# A nanobody against the strands and acidic helix of a HicB antitoxin

This site mixes grease with negative charge. Its strands carry small hydrophobic side chains right beside an aspartate, and a neighboring helix sets a phenylalanine among more acids. A binder has to cover the nonpolar patches without stranding a carboxylate away from both water and a partner.

The target is a HicB family antitoxin from a type II toxin-antitoxin system of Labrys, possibly just one domain of it. All structures and outcomes here are model predictions, untested at the bench.

Target sequence: MTHYVALIAGQNGAYDVVFPDCPGCVAHGRTIDEAHRRASAELSRWLRDQDASHIIRPVARSQATLLANLDFADAVADGALMMSVGAGAMQDPAAHQPSMR

Starting nanobody (VHH): QVQLQESGGGLVQPGGSLRLSCAASGFIDSIAAMRWYRQAPGEEREFVAFIYSYSDSTNYADSVKGRFTISRDNGKNTLYLQMNSLKPEDTAVYFCVAIDDFGKESWGQGTQVTVSS

Here is the predicted structure of the unmutated complex.
């Protein structure tokens, strides 16, 4: 299972997720739990698109590495949550794939 | 820092149409995504529509699918929401929201849409 650090930002009812190492991989939700689940699904889709285009997956930076960057540290100081997000649980045993066709 | 300005709200009869605009300015090169939210009086904010920055793929709330269209003018950094077949339950303040590559959110002040006979 591949994990990338995500930033979850927002207020009650409106949360956005970005992945610093996965440009264009974004998600949204009405709660942090919903945003996290949708981010995991979107990350899985994003990585499949990278693989299908024969693009090497980006290196996943750690939380500590990202927080050494003042822009990310500033976002967290303003209330963003930083958390590790997996690209769907156990990709190899999926009986069905979310967002298939 | 990103600044957002919505426009295009107003009063319209049921079945009518409106087009909302959201102009982004400031440090816009780092915008990762933009979207529309709405909030009716006494209710929580509700997701309306989302557009991905890199693919222009879209996503809509079930309540607006087939009636609303989100689009973006990349050259002008303007987000649009075309709202057709408006219903009284679409009455709300509509907010444009941007998130940057660093996880920082910016919200507009909102534009009022009122659908009433």
């Amino acid at each position: 299972m591949t994990h990338y650090v995500a930033l979850i930002a927002g207020q009650n009812g409106a949360y956005d997720v970005v992945f610093p190492d996965c440009p264009g991989c974004v998600a949204h939700g009405r709660t942090i739990d919903e945003a996290h689940r949708r981010a995991s699904a979107e990350l899985s889709r994003w990585l499949r698109d990278q693989d299908a285009s024969h693009i090497i997956r980006p290196v996943a930076r750690s939380q500590a590495t990202l927080l050494a960057n003042l822009d990310f540290a500033d976002a967290v100081a303003d209330g963003a949550l930083m958390m590790s997000v997996g690209a769907g649980a156990m990709q190899d045993p999926a009986a069905h794939q979310p967002s298939m066709r | 820092q990103v600044q957002l300005q919505e426009s295009g709200g107003g009063l319209v009869q049921p079945g009518g149409s409106l087009r909302l605009s959201c102009a982004a300015s400031g440090f816009i090169d780092s915008i990762a995504a933009m979207r529309w939210y709405r909030q009716a009086p006494g209710e929580e904010r509700e997701f309306v529509a989302f557009i991905y920055s890199y693919s222009d793929s879209t996503n809509y709330a079930d309540s607006v699918k087939g009636r609303f269209t989100i689009s973006r003018d990349n050259g002008k950094n303007t987000l649009y929401l075309q709202m057709n077949s408006l219903k009284p339950e679409d009455t709300a303040v509509y907010f444009c929201v941007a998130i940057d590559d660093f996880g920082k959110e910016s919200w507009g002040q909102g534009t009022q849409v009122t659908v009433s006979s």

Numbering is sequential along each chain, without an antibody scheme. Every edit is in the binder, and each mutant is built from and compared with the incumbent, the best design so far.

## CDR3 and the strand around target Ala9

The first mutant is Y54Q/E105R. In the starting binder, Tyr54 of CDR2 rests against target Gly24, while Glu105 of CDR3 lies on target Ala9, close to the like charge of target Asp16. The predicted affinity trails that of the incumbent. The model cannot place this mutant reliably, so there are no new contacts to read, and either edit could be responsible.

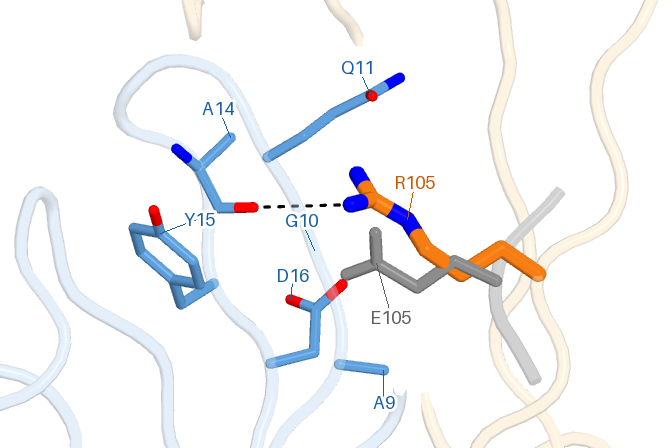
E105R near target Ala9, Gly10 and Asp16, with the old side chain gray, the new one orange and target residues blue, as in all the close-ups. In every panel, a dashed line is a polar contact in that particular model; the discussion ignores those that don't recur across predictions.

The E105L mutant changes only that glutamate between target Ala9 and Asp16. It is predicted to be the stronger binder and becomes the incumbent. Leucine keeps the Ala9 contact, although binder Ala33 loses touch with target Val26. In this background, the gain plausibly comes from taking a negative charge away from Asp16 while keeping a medium-sized side chain on the strand.

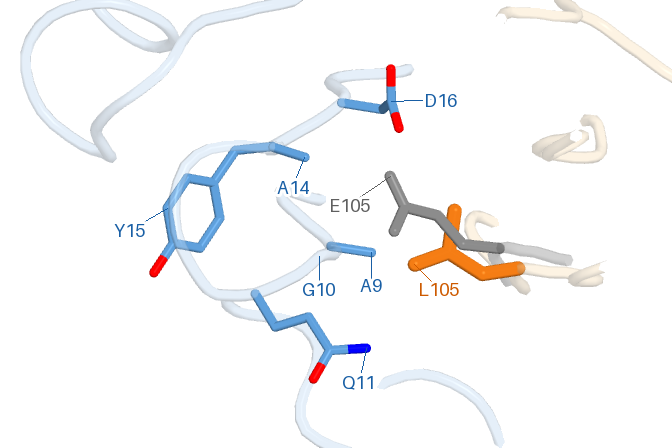
E105L beside target Ala9, Gly10 and Asp16.

Next is D100R/F102W. Binder Asp100 only grazes target Val18, whereas Phe102 sits against Asp71 and Phe72 of the target helix. Bearing these edits, the binder is predicted to bind much less strongly. No dependable arrangement emerges, so the charge reversal and the larger ring cannot be judged separately.

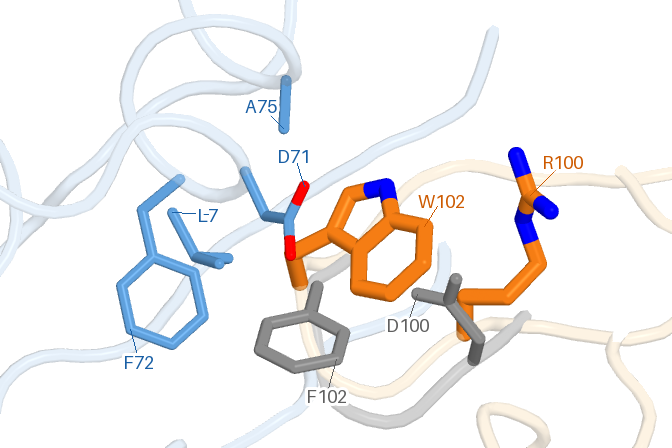
D100R/F102W with target Leu7, Asp71, Phe72 and Ala75.

## CDR2 and the central strands

F50N/Y52S/I99T makes three hydrophobic side chains smaller and more polar. In the incumbent, Phe50 contacts target His28, Tyr52 contacts target Val26, and Ile99 covers target Asp16 and Val18. The modelled complex seems more tightly bound, and all three edits carry forward.

Asn50 just brushes target Asp16 and His28, and Ser52 has no persistent partner. Thr99 stays against Asp16 and now hydrogen bonds to it. Offering a hydroxyl to a covered carboxylate makes chemical sense, but this mutant cannot divide the credit among its edits.

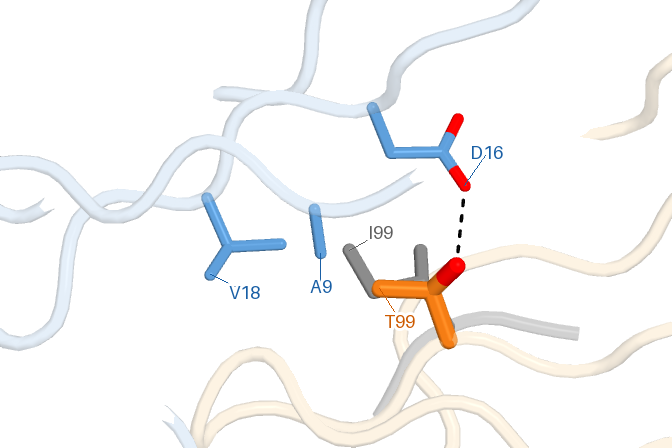
I99T next to target Ala9, Asp16 and Val18.

## CDR3 between strand and helix

Y54R/F102W/G103A alters the binder's tyrosine at target Gly24, its phenylalanine at target Asp71 and Phe72, and Gly103, which lightly touches target Leu7, Ala9, Val18, Ala75 and Ala80. The computed affinity falls far short of the incumbent's, and the binding geometry is uncertain. A glycine with such neighbors may have no room for a methyl group, though the other edits confound that reading.

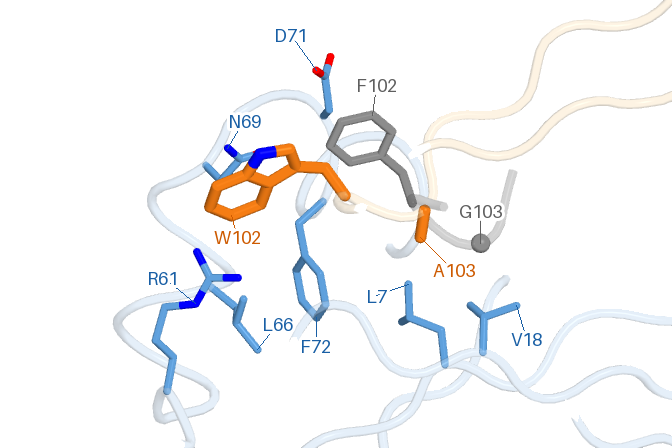
F102W/G103A among target residues including Leu7, Val18, Asp71 and Phe72.

The L105A mutant shortens the leucine that lies along target Ala9 and Gly10. It is predicted to be by far the weaker binder, and the model finds no convincing way to dock it. Alanine is uncharged too, so merely avoiding repulsion is not enough. The position probably needs reach as well.

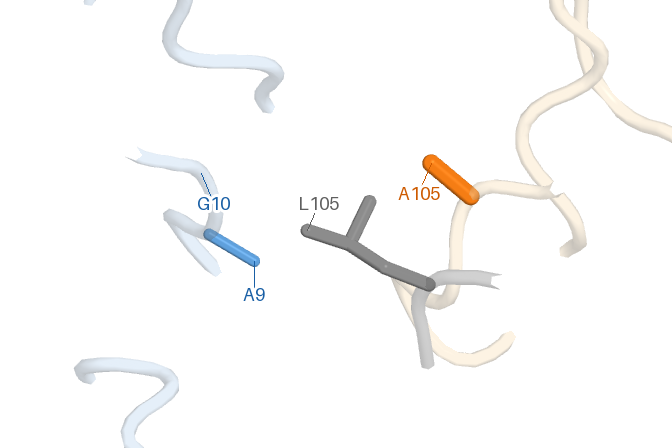
L105A opposite target Ala9 and Gly10.

F102M/G103S/K104I rewrites three consecutive CDR3 residues. Phe102 leans on target Asp71 and Phe72, and Gly103 skims the small hydrophobic residues nearby. Lys104 contacts target Asp71 and Ala75 and forms salt bridges with Asp71 and Asp74. So edited, the binder is expected to hold the target far less strongly, with no trustworthy placement. It gives up a ring, a flexible glycine and a positive charge at once, and any of them could matter.

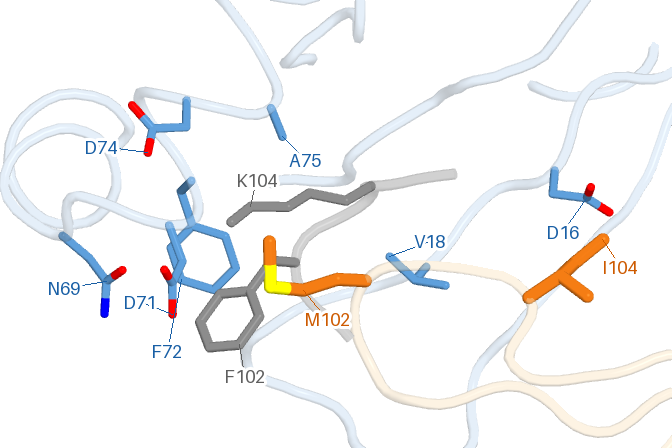
F102M/K104I facing target Asp71, Phe72, Asp74 and Ala75.

F102W/L105T enlarges the binder's ring at target Asp71 and Phe72 and shortens its leucine at target Ala9 and Gly10. The predicted complex seems much more loosely bound. Trp102 keeps the helix contacts, but Thr105 hardly reaches Ala9. That points to the short side chain, in line with L105A, without clearing the tryptophan.

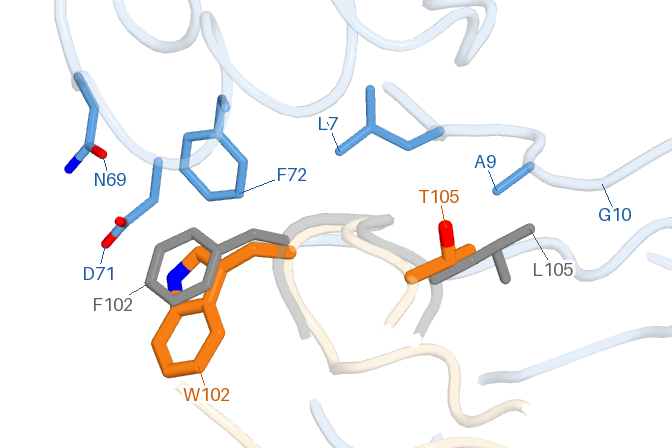
F102W/L105T with target Ala9, Gly10, Asp71 and Phe72.

## Around target Asp16

R35S replaces the CDR1 arginine that forms a salt bridge with target Asp16. Its predicted affinity is below the incumbent's. Serine makes only glancing contact with Asp16, and binder Thr99 no longer nestles against that residue. Binder Tyr37 picks up a hydrogen bond to the aspartate, but a neutral donor apparently cannot replace the charge pair.

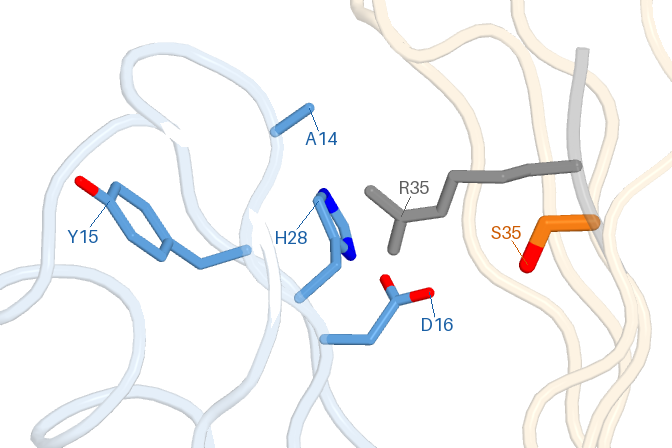
R35S near target Ala14, Asp16 and His28.

The R35Y mutant puts an aromatic ring in place of the same salt bridge. It is modelled as the weaker binder. Tyr35 does lie against target Asp16, and binder Tyr37 again donates a hydrogen bond, but Thr99 loses both its hydrogen bond and its packing there. With small and large neutral replacements both falling behind, the arginine's charge is probably what counts.

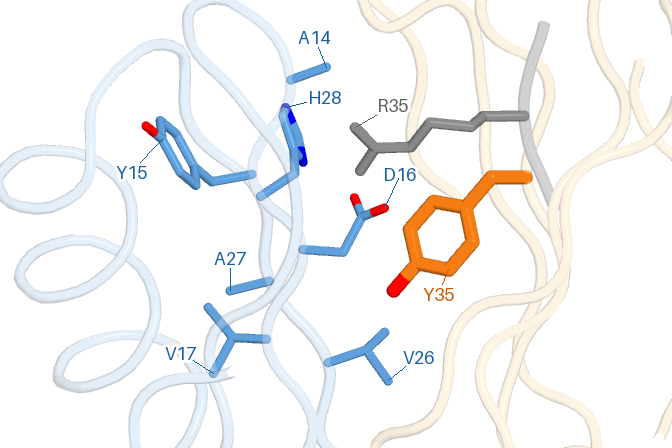
R35Y with target Asp16, Val26 and His28.

R35F/Y54K/T99N changes the binder's Arg35 and Thr99, both partners of target Asp16, along with Tyr54 at target Gly24. With these edits, the binder is predicted to bind far less strongly, and its position on the target is unresolved. Disturbing both partners of the aspartate is a reasonable suspect, although the lysine may contribute.

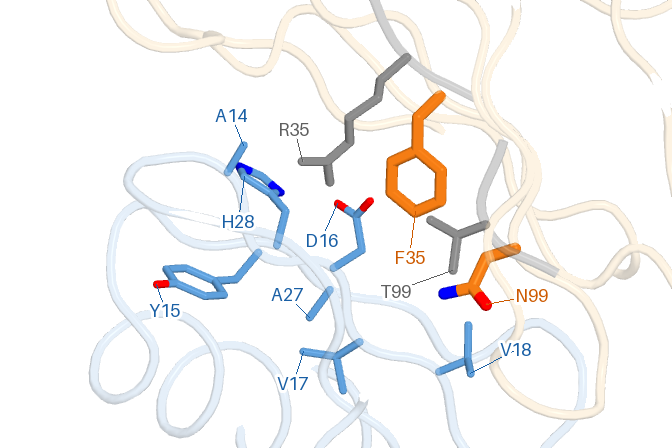
R35F/T99N around target Asp16, Val18 and His28.

## CDR3 along the strands

L105F swaps the leucine on target Ala9 and Gly10 for a larger hydrophobe. The computed complex seems far more loosely bound, and no reliable structure shows why. A rigid ring may fit poorly here. In any case, extra nonpolar bulk does not appear to be what this strand needs.

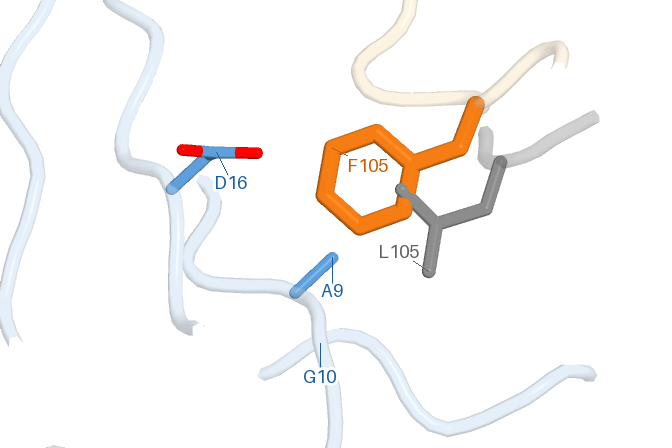
L105F beside target Ala9, Gly10 and Asp16.

F102W/L105E replaces the phenylalanine on target Asp71 and Phe72 and returns the leucine on target Ala9 and Gly10 to its original glutamate. The predicted affinity far exceeds the incumbent's, and both edits are kept.

Trp102 holds the same helix residues. Glu105 lies on Ala9 and now hydrogen bonds to the backbone of Gly10, with no sign of its earlier close approach to target Asp16. Elsewhere, binder Ala33 meets Asp16, Arg35 bonds to the backbone of target Ala14, and Tyr37 reaches target Gln11.

This mutant differs from F102W/L105T only at position 105, so glutamate is clearly favored over threonine alongside Trp102. The tryptophan's own contribution is never isolated. As for the earlier success of E105L, the binder has since changed at positions 50, 52, 99 and 102, and the carboxylate may pay off only when its surroundings let it reach the target backbone.

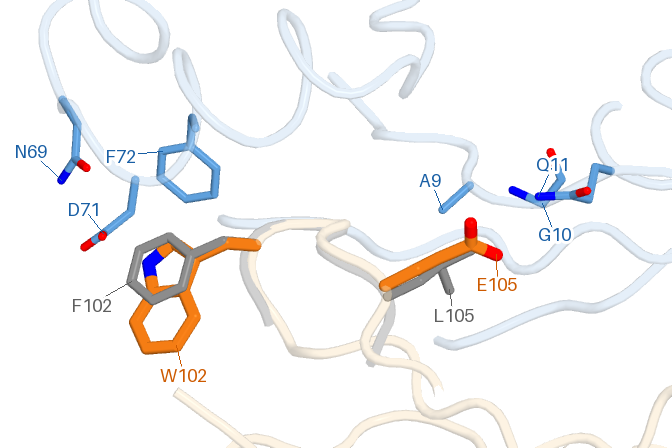
F102W/L105E with target Ala9, Gly10, Gln11, Asp71 and Phe72.

The T99I mutant restores isoleucine where threonine touches and hydrogen bonds to target Asp16. It is predicted to be much the weaker binder and cannot be docked with any certainty. This isolates one edit from F50N/Y52S/I99T and shows that the threonine matters in the present background. Both residues are beta-branched, but isoleucine is larger and presumably covers the carboxylate without offering it a donor.

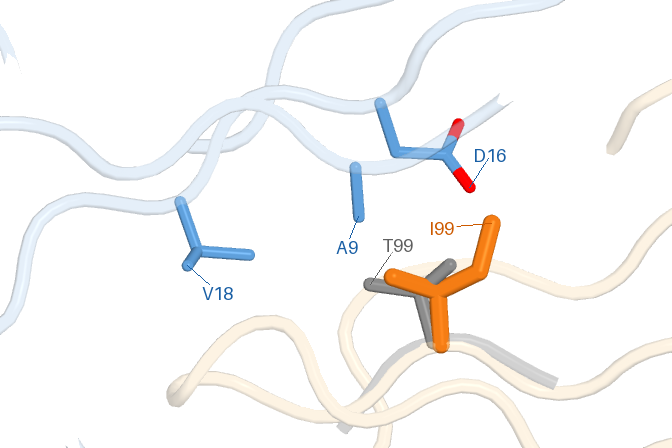
T99I, laid onto the earlier design's pose, near target Ala9, Asp16 and Val18.

## The acidic helix and the strand beside it

K104R exchanges one base for another. In this incumbent, Lys104 contacts target Ala75 and forms salt bridges with target Asp74 and Asp78. Bearing the arginine, the binder is expected to bind more strongly, and it takes over as incumbent. Arg104 lies against Asp71 and Ala75 and pairs with Asp71, while binder Phe47 gains contact with target Gly13. The broad guanidinium group may combine packing and charge pairing better, although the contacts alone do not establish that.

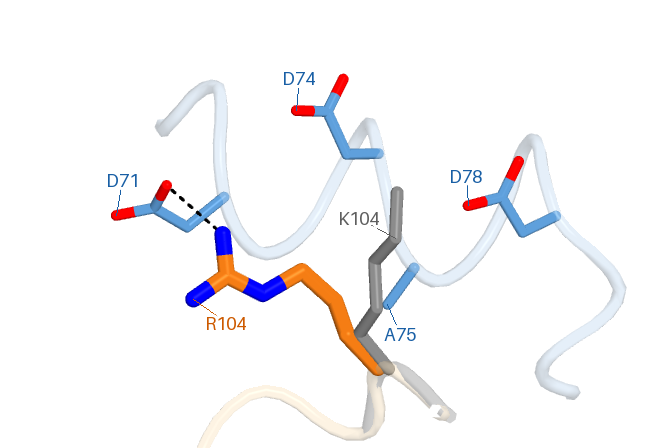
K104R among target Asp71, Asp74, Ala75 and Asp78.

R104Y puts a neutral ring in place of that arginine at target Asp71 and Ala75. The modelled complex seems more loosely bound. Tyr104 spreads over target Asp74, Ala75 and Asp78 but can form no salt bridge. Binder Glu44 gains a hydrogen bond to target Asn12, and Phe47 lets go of Gly13. Coverage alone seems a poor substitute for positive charge on so acidic a surface.

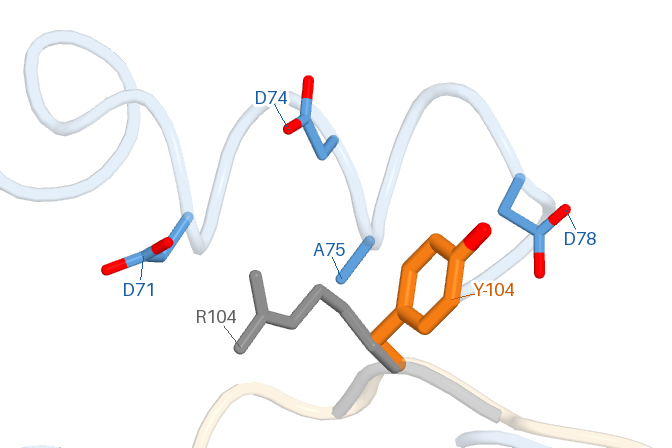
R104Y facing target Asp71, Asp74, Ala75 and Asp78.

E105K reverses the charge of the residue that lies on target Ala9 and bonds to the backbone of target Gly10. The predicted affinity is far below the incumbent's, with no credible bound arrangement. Lysine cannot accept a hydrogen bond from a backbone NH, which is the likely job of the glutamate. Having target Asp16 in the neighborhood does not make this a good place for a cation.

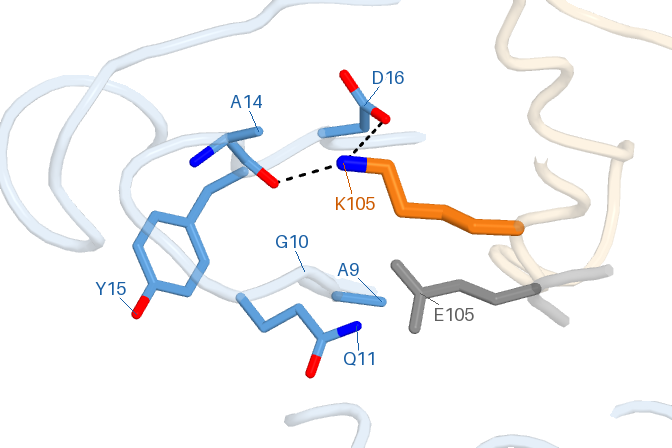
E105K near target Ala9, Gly10 and Asp16.

## What this target wants

The best design overall is the K104R mutant, which differs from the start by F50N/Y52S/I99T/F102W/K104R. It is predicted to bind far more strongly than the starting nanobody, and its interface is modelled with confidence.

Final sequence: QVQLQESGGGLVQPGGSLRLSCAASGFIDSIAAMRWYRQAPGEEREFVANISSYSDSTNYADSVKGRFTISRDNGKNTLYLQMNSLKPEDTAVYFCVATDDWGRESWGQGTQVTVSS

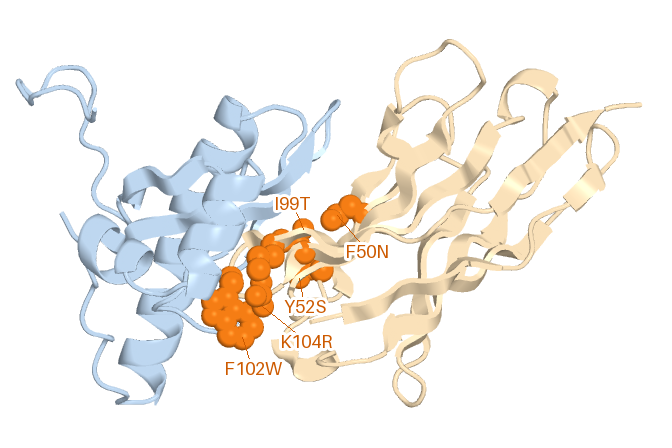
The whole final complex, with the target pale blue, the binder pale orange and side chains that differ from the start as orange spheres.

The predictions favor surrounding target Asp16 with polar partners: a positive charge from Arg35 and a small hydroxyl side chain from Thr99. Binder Asn50 also hydrogen bonds to target Asp16 and His28 in the final model, though it is never changed alone. At the helix, they favor an aromatic residue at 102 against target Asp71 and Phe72, and a cation at 104, preferably arginine. Position 105 needs to reach target Ala9, and with Trp102 present, a glutamate bonded to the backbone of target Gly10 does best.

Several unchanged binder residues complete the modelled interface. Tyr37 and Trp107 meet target Gln11, Phe47 covers target Gly13, Ala14 and His28, and Tyr60 and Asp62 engage target Arg30. Keeping Tyr54, Asp100 and Gly103 is prudent, but the evidence for them comes only from combined edits.

The predictions disfavor neutral residues at 35 or 104, isoleucine at 99, and short, aromatic or positive side chains at 105. Acidic as this site is, it appears to reward positive charge only where that charge meets a particular carboxylate.